# An antibody Fv against the exodeoxyribonuclease 7 small subunit

The starting design is an antibody Fv that sits across two helices and their connecting loop in the exodeoxyribonuclease 7 small subunit from Chloroflexota. Every structure and binding outcome here comes from computation, not experiment.

Target sequence: MTQTNERSPGEEYETLYSRLQQIVEQLETGDLPLALALALYEEGVATAEACQRLLDHAALRVRTLMDGGDQSLAMTETDE

Starting design: VH: EVQLVQSGAEVKKPGSSVKVSCKASGGTPGIYLYSWVRQAPGQGLEWMGGIITKTGTINYAQKFQGRVTITADESTSTAYMELSSLRSEDTAVYYCARLDILKMGSPSWGQGTLVTVSS VL: NFMLTQPHSVSESPGKTVTISCTRSSGKIGRQSLYWYQQRPGSAPTTVIYRYDKRPSGVPDRFSGSIDSSSNSASLTISGLKTEDEADYYCQSSDDTTIALVFGGGTKLTVL

Numbering runs sequentially along each chain. The heavy chain covers the helices: Ile31 lies against target Glu43, Ile52 and Thr55 meet target Ala39, and CDR-H3 reaches from target Gln22 and Ile23 across to Leu36 and Leu40. The light chain follows the loop, with Ser33 and Arg51 engaging target Asp31 and the CDR-L3 backbone hydrogen-bonding to that of target Leu34 and Ala35.

Each trial edits the template, meaning the best design so far, and is compared with it.

## Around the target's loop

Heavy-chain Met104 rests on target Gln26 and Leu32. If M104F is the only difference, does binding remain the same?

Prediction: Yes, about the same, so Met104 stays. The ring keeps target Gln26 and trades Leu32 for Thr29. Other contacts come and go, and the changes may roughly cancel.

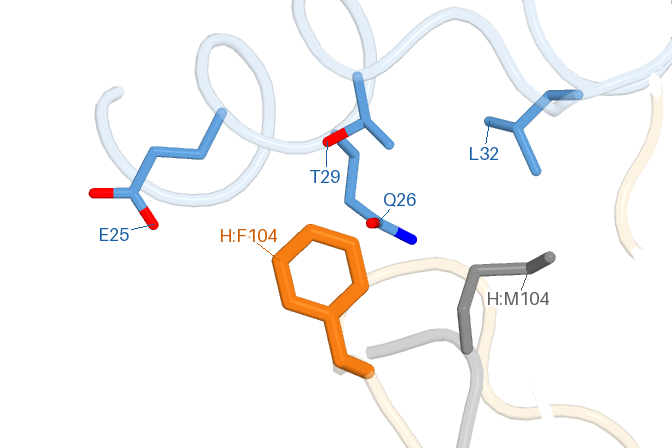
Heavy-chain M104F beside target Glu25, Gln26, Thr29 and Leu32, with the old side chain gray, the new one orange and the target's residues blue. Only one of the repeated predictions is pictured each time, with dashes for its possible hydrogen bonds; the text counts only contacts that most of the models share.

Light-chain Arg31 grazes target Gly30 and Asp31, while light-chain Thr97 bonds backbone to backbone with target Ala35. Would R31N with T97I count as affinity maturation?

Prediction: Yes, modelled affinity matures, and both edits enter the template. Asn31 remains peripheral, while Ile97 has backbone hydrogen bonds to target Leu34 as well as Ala35. Better backbone pairing may help, but neither edit can be credited alone.

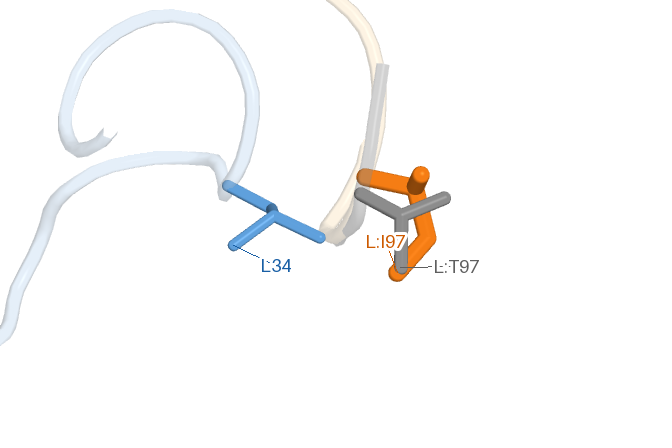
Light-chain T97I beside target Leu34.

## The helical face and the loop beside it

Heavy-chain Ile52 presses on target Leu36 and Ala39, and heavy-chain Ile101 on target Leu36 and Leu40. What do I52T and I101A together do to complex formation?

Prediction: Complex formation is disfavoured, and both isoleucines stay. Thr52 only brushes its partners, though Ala101 still reaches both leucines. Neighbouring contacts shift too, but the smaller pair probably covers this hydrophobic patch less fully.

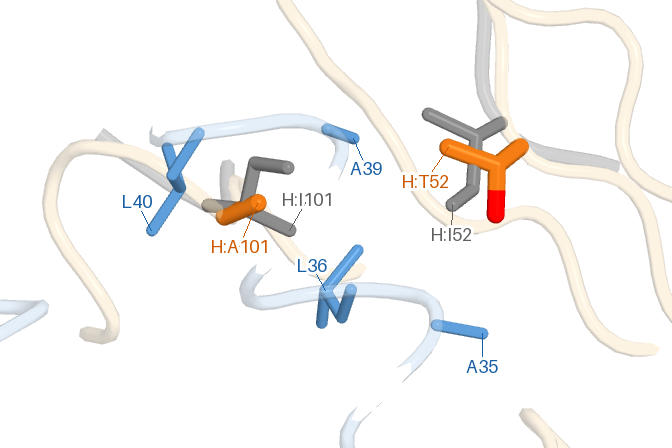
Heavy-chain I52T and I101A beside target Ala35, Leu36, Ala39 and Leu40.

Light-chain Ser33 hydrogen-bonds to the backbone and side chain of target Asp31, and light-chain Ser94 sits against target Pro33. Should a variant with S33D and S94P keep, gain or lose binding?

Prediction: It likely loses binding, so the template stands. Pro94 still meets target Pro33, but Asp33 gives up the hydrogen bonds, and light-chain Ile97 loses its bond to target Leu34. Repulsion between the aspartates, a loop constrained by proline, or both could be responsible.

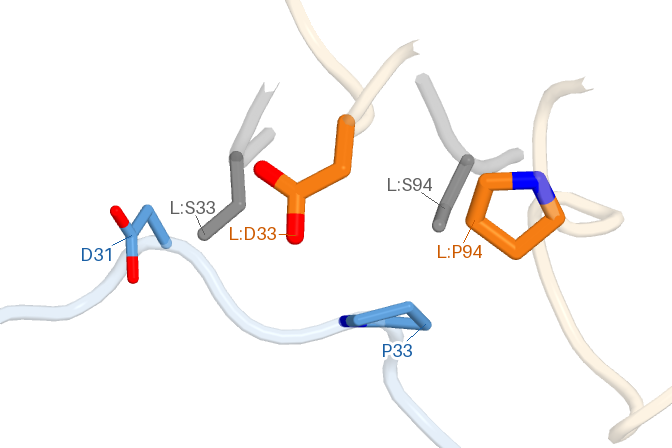
Light-chain S33D and S94P beside target Asp31 and Pro33.

## The heavy chain between the helices

Heavy-chain Leu102 touches target Arg19 and Ile23, and its backbone hydrogen-bonds to target Gln26. What happens to binding with L102V?

Prediction: Binding increases, and Val102 joins the template. Valine keeps those contacts and adds target Gln22. A nonpolar side chain that branches close to the backbone seems to fit this surface better.

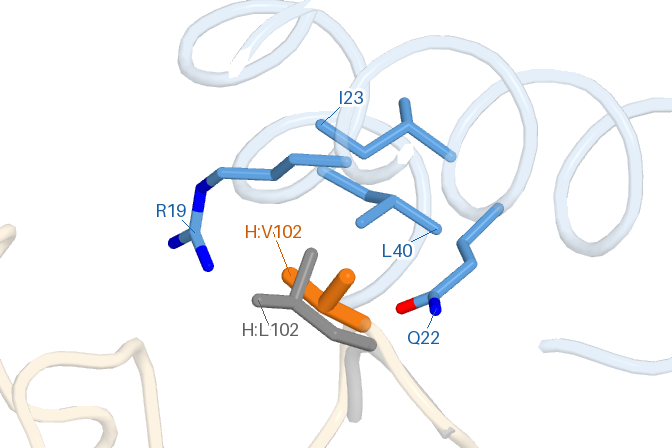
Heavy-chain L102V among target Arg19, Gln22, Ile23 and Leu40.

Heavy-chain Val102 now lies against target Arg19, Gln22 and Ile23. Could V102T give a tighter hold?

Prediction: No, a looser one, and valine stays. Threonine retains only target Gln22, and the backbone bonds from heavy-chain positions 102 and 103 to target Gln26 disappear. Its shape is nearly that of valine, so the polar hydroxyl is the likely cause.

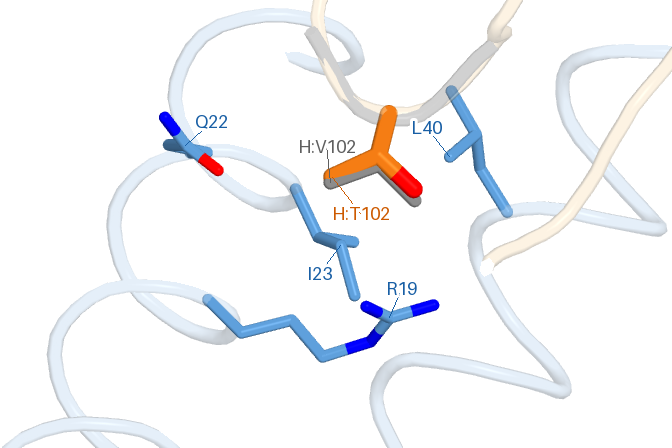
Heavy-chain V102T among target Arg19, Gln22, Ile23 and Leu40.

Take the same valine, with the same partners. If heavy-chain V102D is the sole edit, is binding unchanged?

Prediction: No, it falls sharply, and the edit is dropped. The variant cannot be placed reliably on the target, so its contacts are unknown. Burying a charge beside target Ile23 would plausibly be costly, even with target Arg19 nearby.

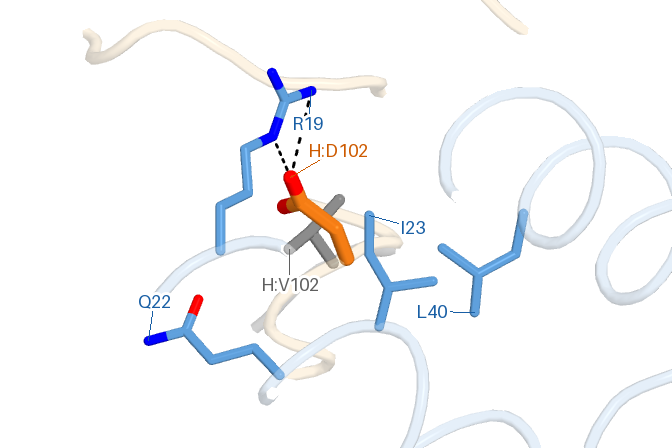
Heavy-chain V102D with target Arg19, Gln22, Ile23 and Leu40.

Heavy-chain Ile31 leans on target Glu43. Is I31L an affinity-maturing edit?

Prediction: Yes, computed affinity improves, and Leu31 is carried forward. It reaches target Ala39 and Leu40 along with Glu43. Leucine branches farther from the backbone, which apparently brings its methyl groups onto the hydrophobic patch.

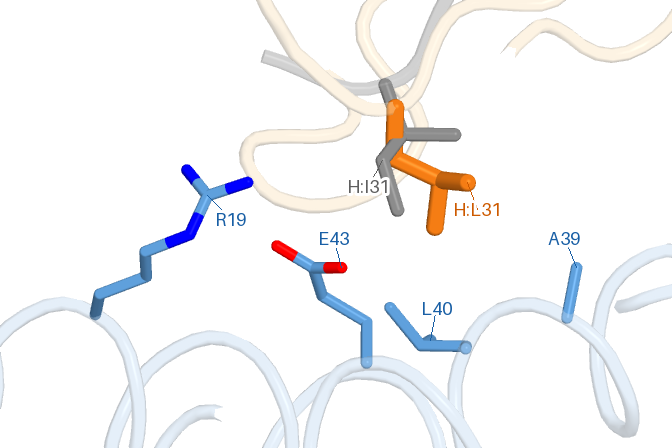
Heavy-chain I31L beside target Arg19, Ala39, Leu40 and Glu43.

## The light-chain backbone contacts

Light-chain Ile97 pairs its backbone with target Leu34 and Ala35. How does I97V affect complex formation?

Prediction: Complex formation is essentially unaffected, and Ile97 remains. Valine makes the same hydrogen bonds, suggesting that isoleucine's extra carbon contributes little.

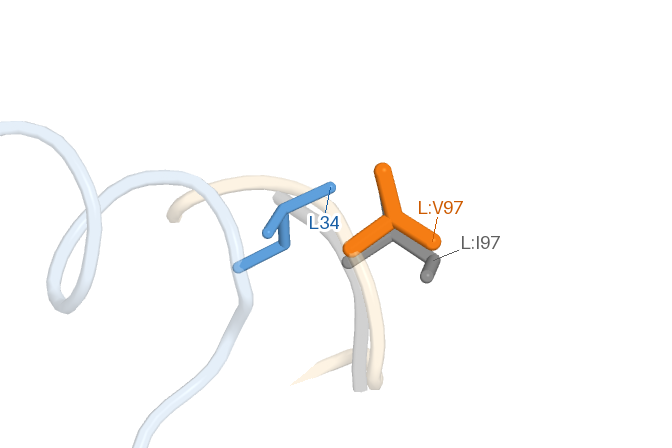
Light-chain I97V beside target Leu34.

Light-chain Ser33 hydrogen-bonds to target Asp31, and light-chain Asp96 pairs its backbone with target Leu34. Would you expect S33N with D96L to keep, gain or lose binding?

Prediction: A large loss is likely, and neither edit is kept. Leu96 preserves the backbone bond, but Asn33 only skims target Asp31 and Leu32. Target Gln26 also loses its bonds to heavy-chain Val102 and light-chain Arg51. The disturbance appears to spread, though this trial cannot separate the edits.

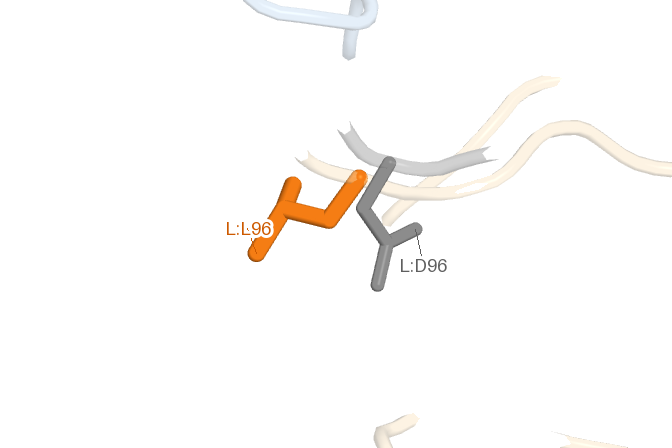
Light-chain D96L, with no target residue near enough to draw.

## CDR-H2 and CDR-H3 on the helices

In the current template, heavy-chain Val102 contacts target Arg19 and Ile23 and bonds through its backbone to target Gln26. What does V102I do to binding?

Prediction: Binding stays put, and so does Val102. Isoleucine keeps these contacts and also touches target Gln22. Like valine it is nonpolar and branched at the beta carbon, which seems to matter more here than exact size.

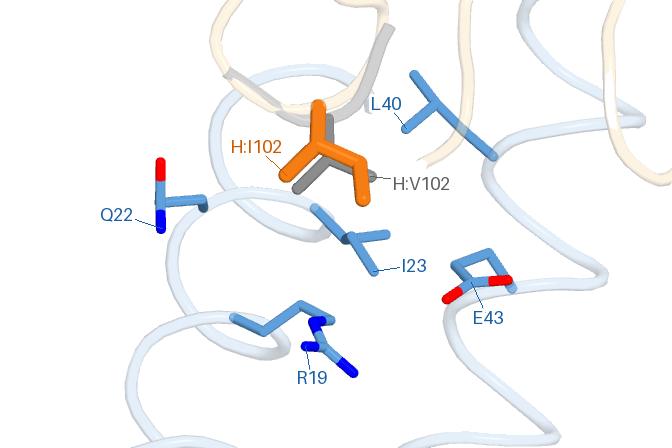
Heavy-chain V102I among target Arg19, Gln22, Ile23, Leu40 and Glu43.

Heavy-chain Lys54 forms a salt bridge with target Glu43 while lying near the similarly charged target Arg19. Heavy-chain Met104 covers target Gln26 and Leu32. Could K54Q with M104V tighten the hold?

Prediction: No, the hold loosens, and the template is unchanged. Gln54 escapes the like charge but forfeits the salt bridge. Val104 falls short of target Leu32, and heavy-chain Lys103 loses its backbone bond to target Gln26. Either edit could account for the decline.

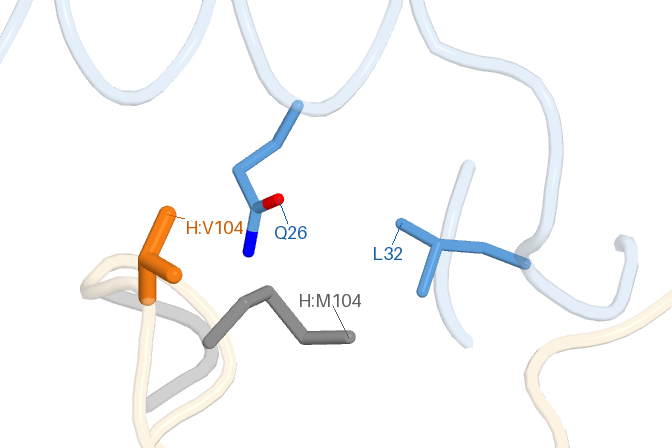
Heavy-chain M104V beside target Gln26 and Leu32.

## The light chain from target Asp31 to Leu36

Light-chain Ser94 abuts target Pro33. With S94T as the only difference, does binding remain the same?

Prediction: Yes, roughly, and Ser94 is retained. Threonine meets the same proline, so there appears to be room for its methyl group but little reward.

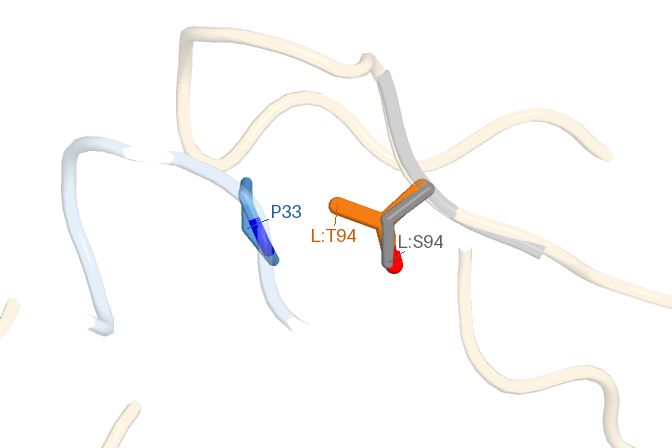
Light-chain S94T beside target Pro33.

Light-chain Thr98 has only glancing contact with target Pro33 and Ala35. Would T98M mature affinity?

Prediction: No, modelled affinity erodes severely, so Thr98 stays. Methionine is just as peripheral, and light-chain Ser94 loses contact with target Pro33. The contacts hardly explain so large a drop; threonine may help shape CDR-L3.

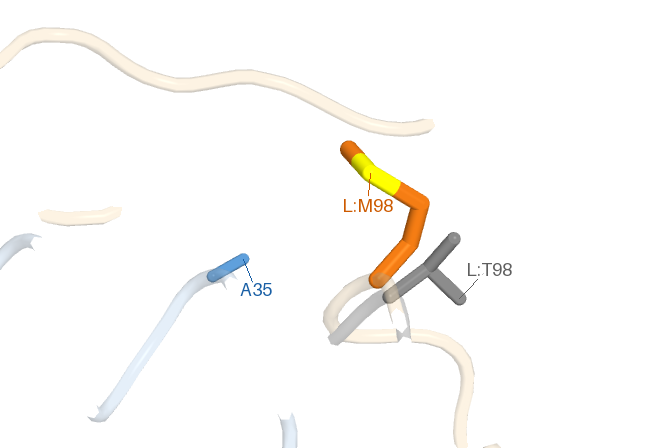
Light-chain T98M beside target Ala35.

Return to light-chain Ser33 and its hydrogen bonds to target Asp31. What is the effect of S33H on complex formation?

Prediction: There is little effect, and the template keeps serine. Histidine lies against target Asp31 and hydrogen-bonds to its side chain. Light-chain Tyr52 gains a bond to that aspartate too, perhaps offsetting the lost backbone bonds and the lost salt bridge from light-chain Arg51.

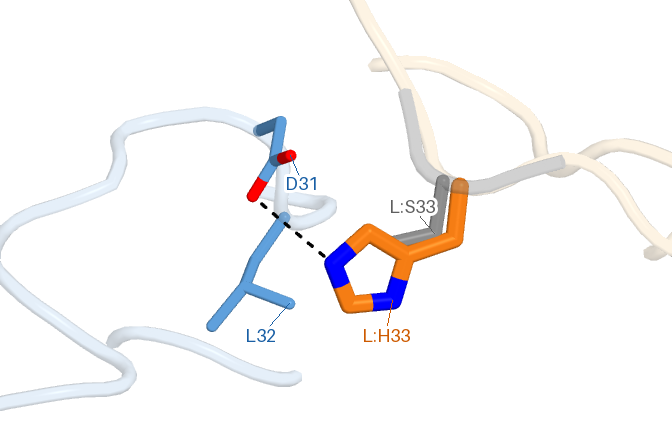
Light-chain S33H beside target Asp31 and Leu32.

Light-chain Asn31 skirts target Gly30, Asp31 and Leu32, while light-chain Ile99 rests on target Leu36. Should N31Q with I99R keep, gain or lose binding?

Prediction: It likely loses a great deal, and both edits are discarded. No dependable model of the complex emerges. A long, charged arginine against the target's leucine is a plausible cause, but neither edit is tested alone.

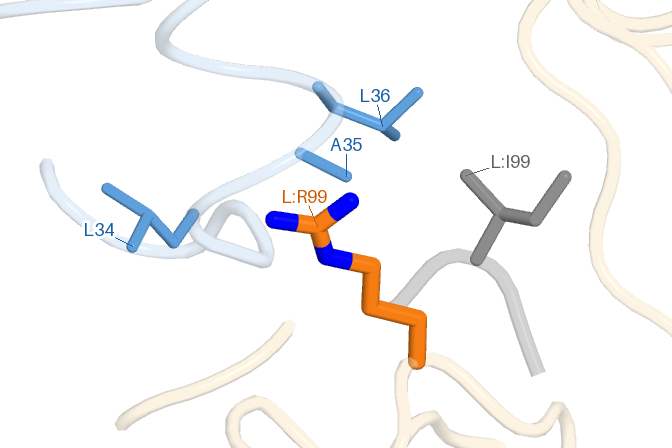
Light-chain I99R, laid onto the template's pose, beside target Leu34, Ala35 and Leu36.

Light-chain Asp96 meets target Leu34 backbone to backbone. What happens to binding with D96M?

Prediction: Binding decreases, and Asp96 stays. The hydrogen bond survives, so the contacts offer no explanation. Aspartate may support the loop's shape or suit solvent better than a hydrophobic residue, which would also fit the loss in the pair containing D96L.

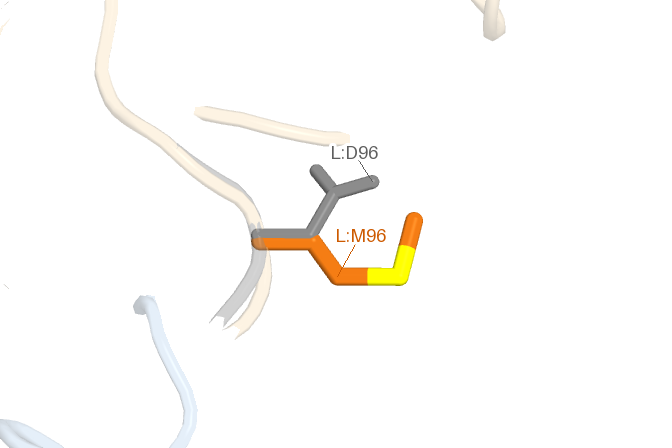
Light-chain D96M, with no target residue near enough to draw.

## The whole interface

The best design carries heavy-chain I31L and L102V with light-chain R31N and T97I. It is predicted to bind far better than the start, and its interface is modelled with moderate confidence.

Final design: VH: EVQLVQSGAEVKKPGSSVKVSCKASGGTPGLYLYSWVRQAPGQGLEWMGGIITKTGTINYAQKFQGRVTITADESTSTAYMELSSLRSEDTAVYYCARLDIVKMGSPSWGQGTLVTVSS VL: NFMLTQPHSVSESPGKTVTISCTRSSGKIGNQSLYWYQQRPGSAPTTVIYRYDKRPSGVPDRFSGSIDSSSNSASLTISGLKTEDEADYYCQSSDDITIALVFGGGTKLTVL

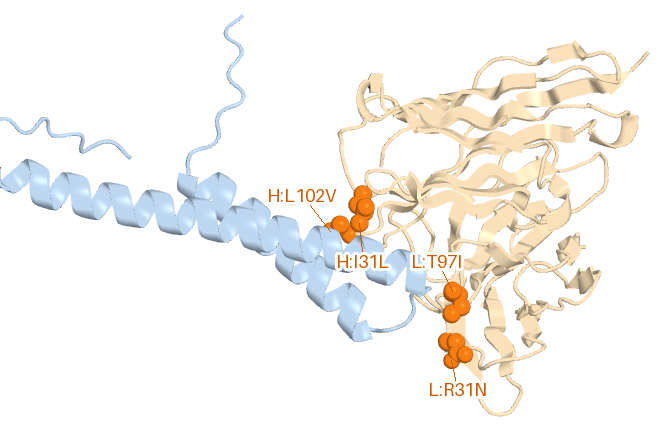
The final complex, with the target pale blue, the binder pale orange and side chains that differ from the start as orange spheres.

What does this target want from a binder? On the helices, the predictions favour well-fitted nonpolar heavy-chain residues: leucine at 31 for target Ala39 and Leu40, and valine or isoleucine at 102 for target Ile23. They also favour keeping heavy-chain Ile52 and Ile101 over target Leu36, and Lys54 near target Glu43 together with methionine or phenylalanine at heavy-chain 104, though the support comes largely from paired edits.

Along the loop, they favour serine or histidine at light-chain 33 to hydrogen-bond with target Asp31, and a CDR-L3 backbone paired with target Leu34 and Ala35. That antibody loop fares best with serine or threonine at 94, Asp96, isoleucine or valine at 97, Thr98 and Ile99.

The predictions argue against threonine or aspartate at heavy-chain 102 and methionine at light-chain 96 or 98. Less certainly, they also disfavour aspartate or asparagine at light-chain 33 and arginine at light-chain 99. Even a side chain that scarcely meets the target can be costly to replace.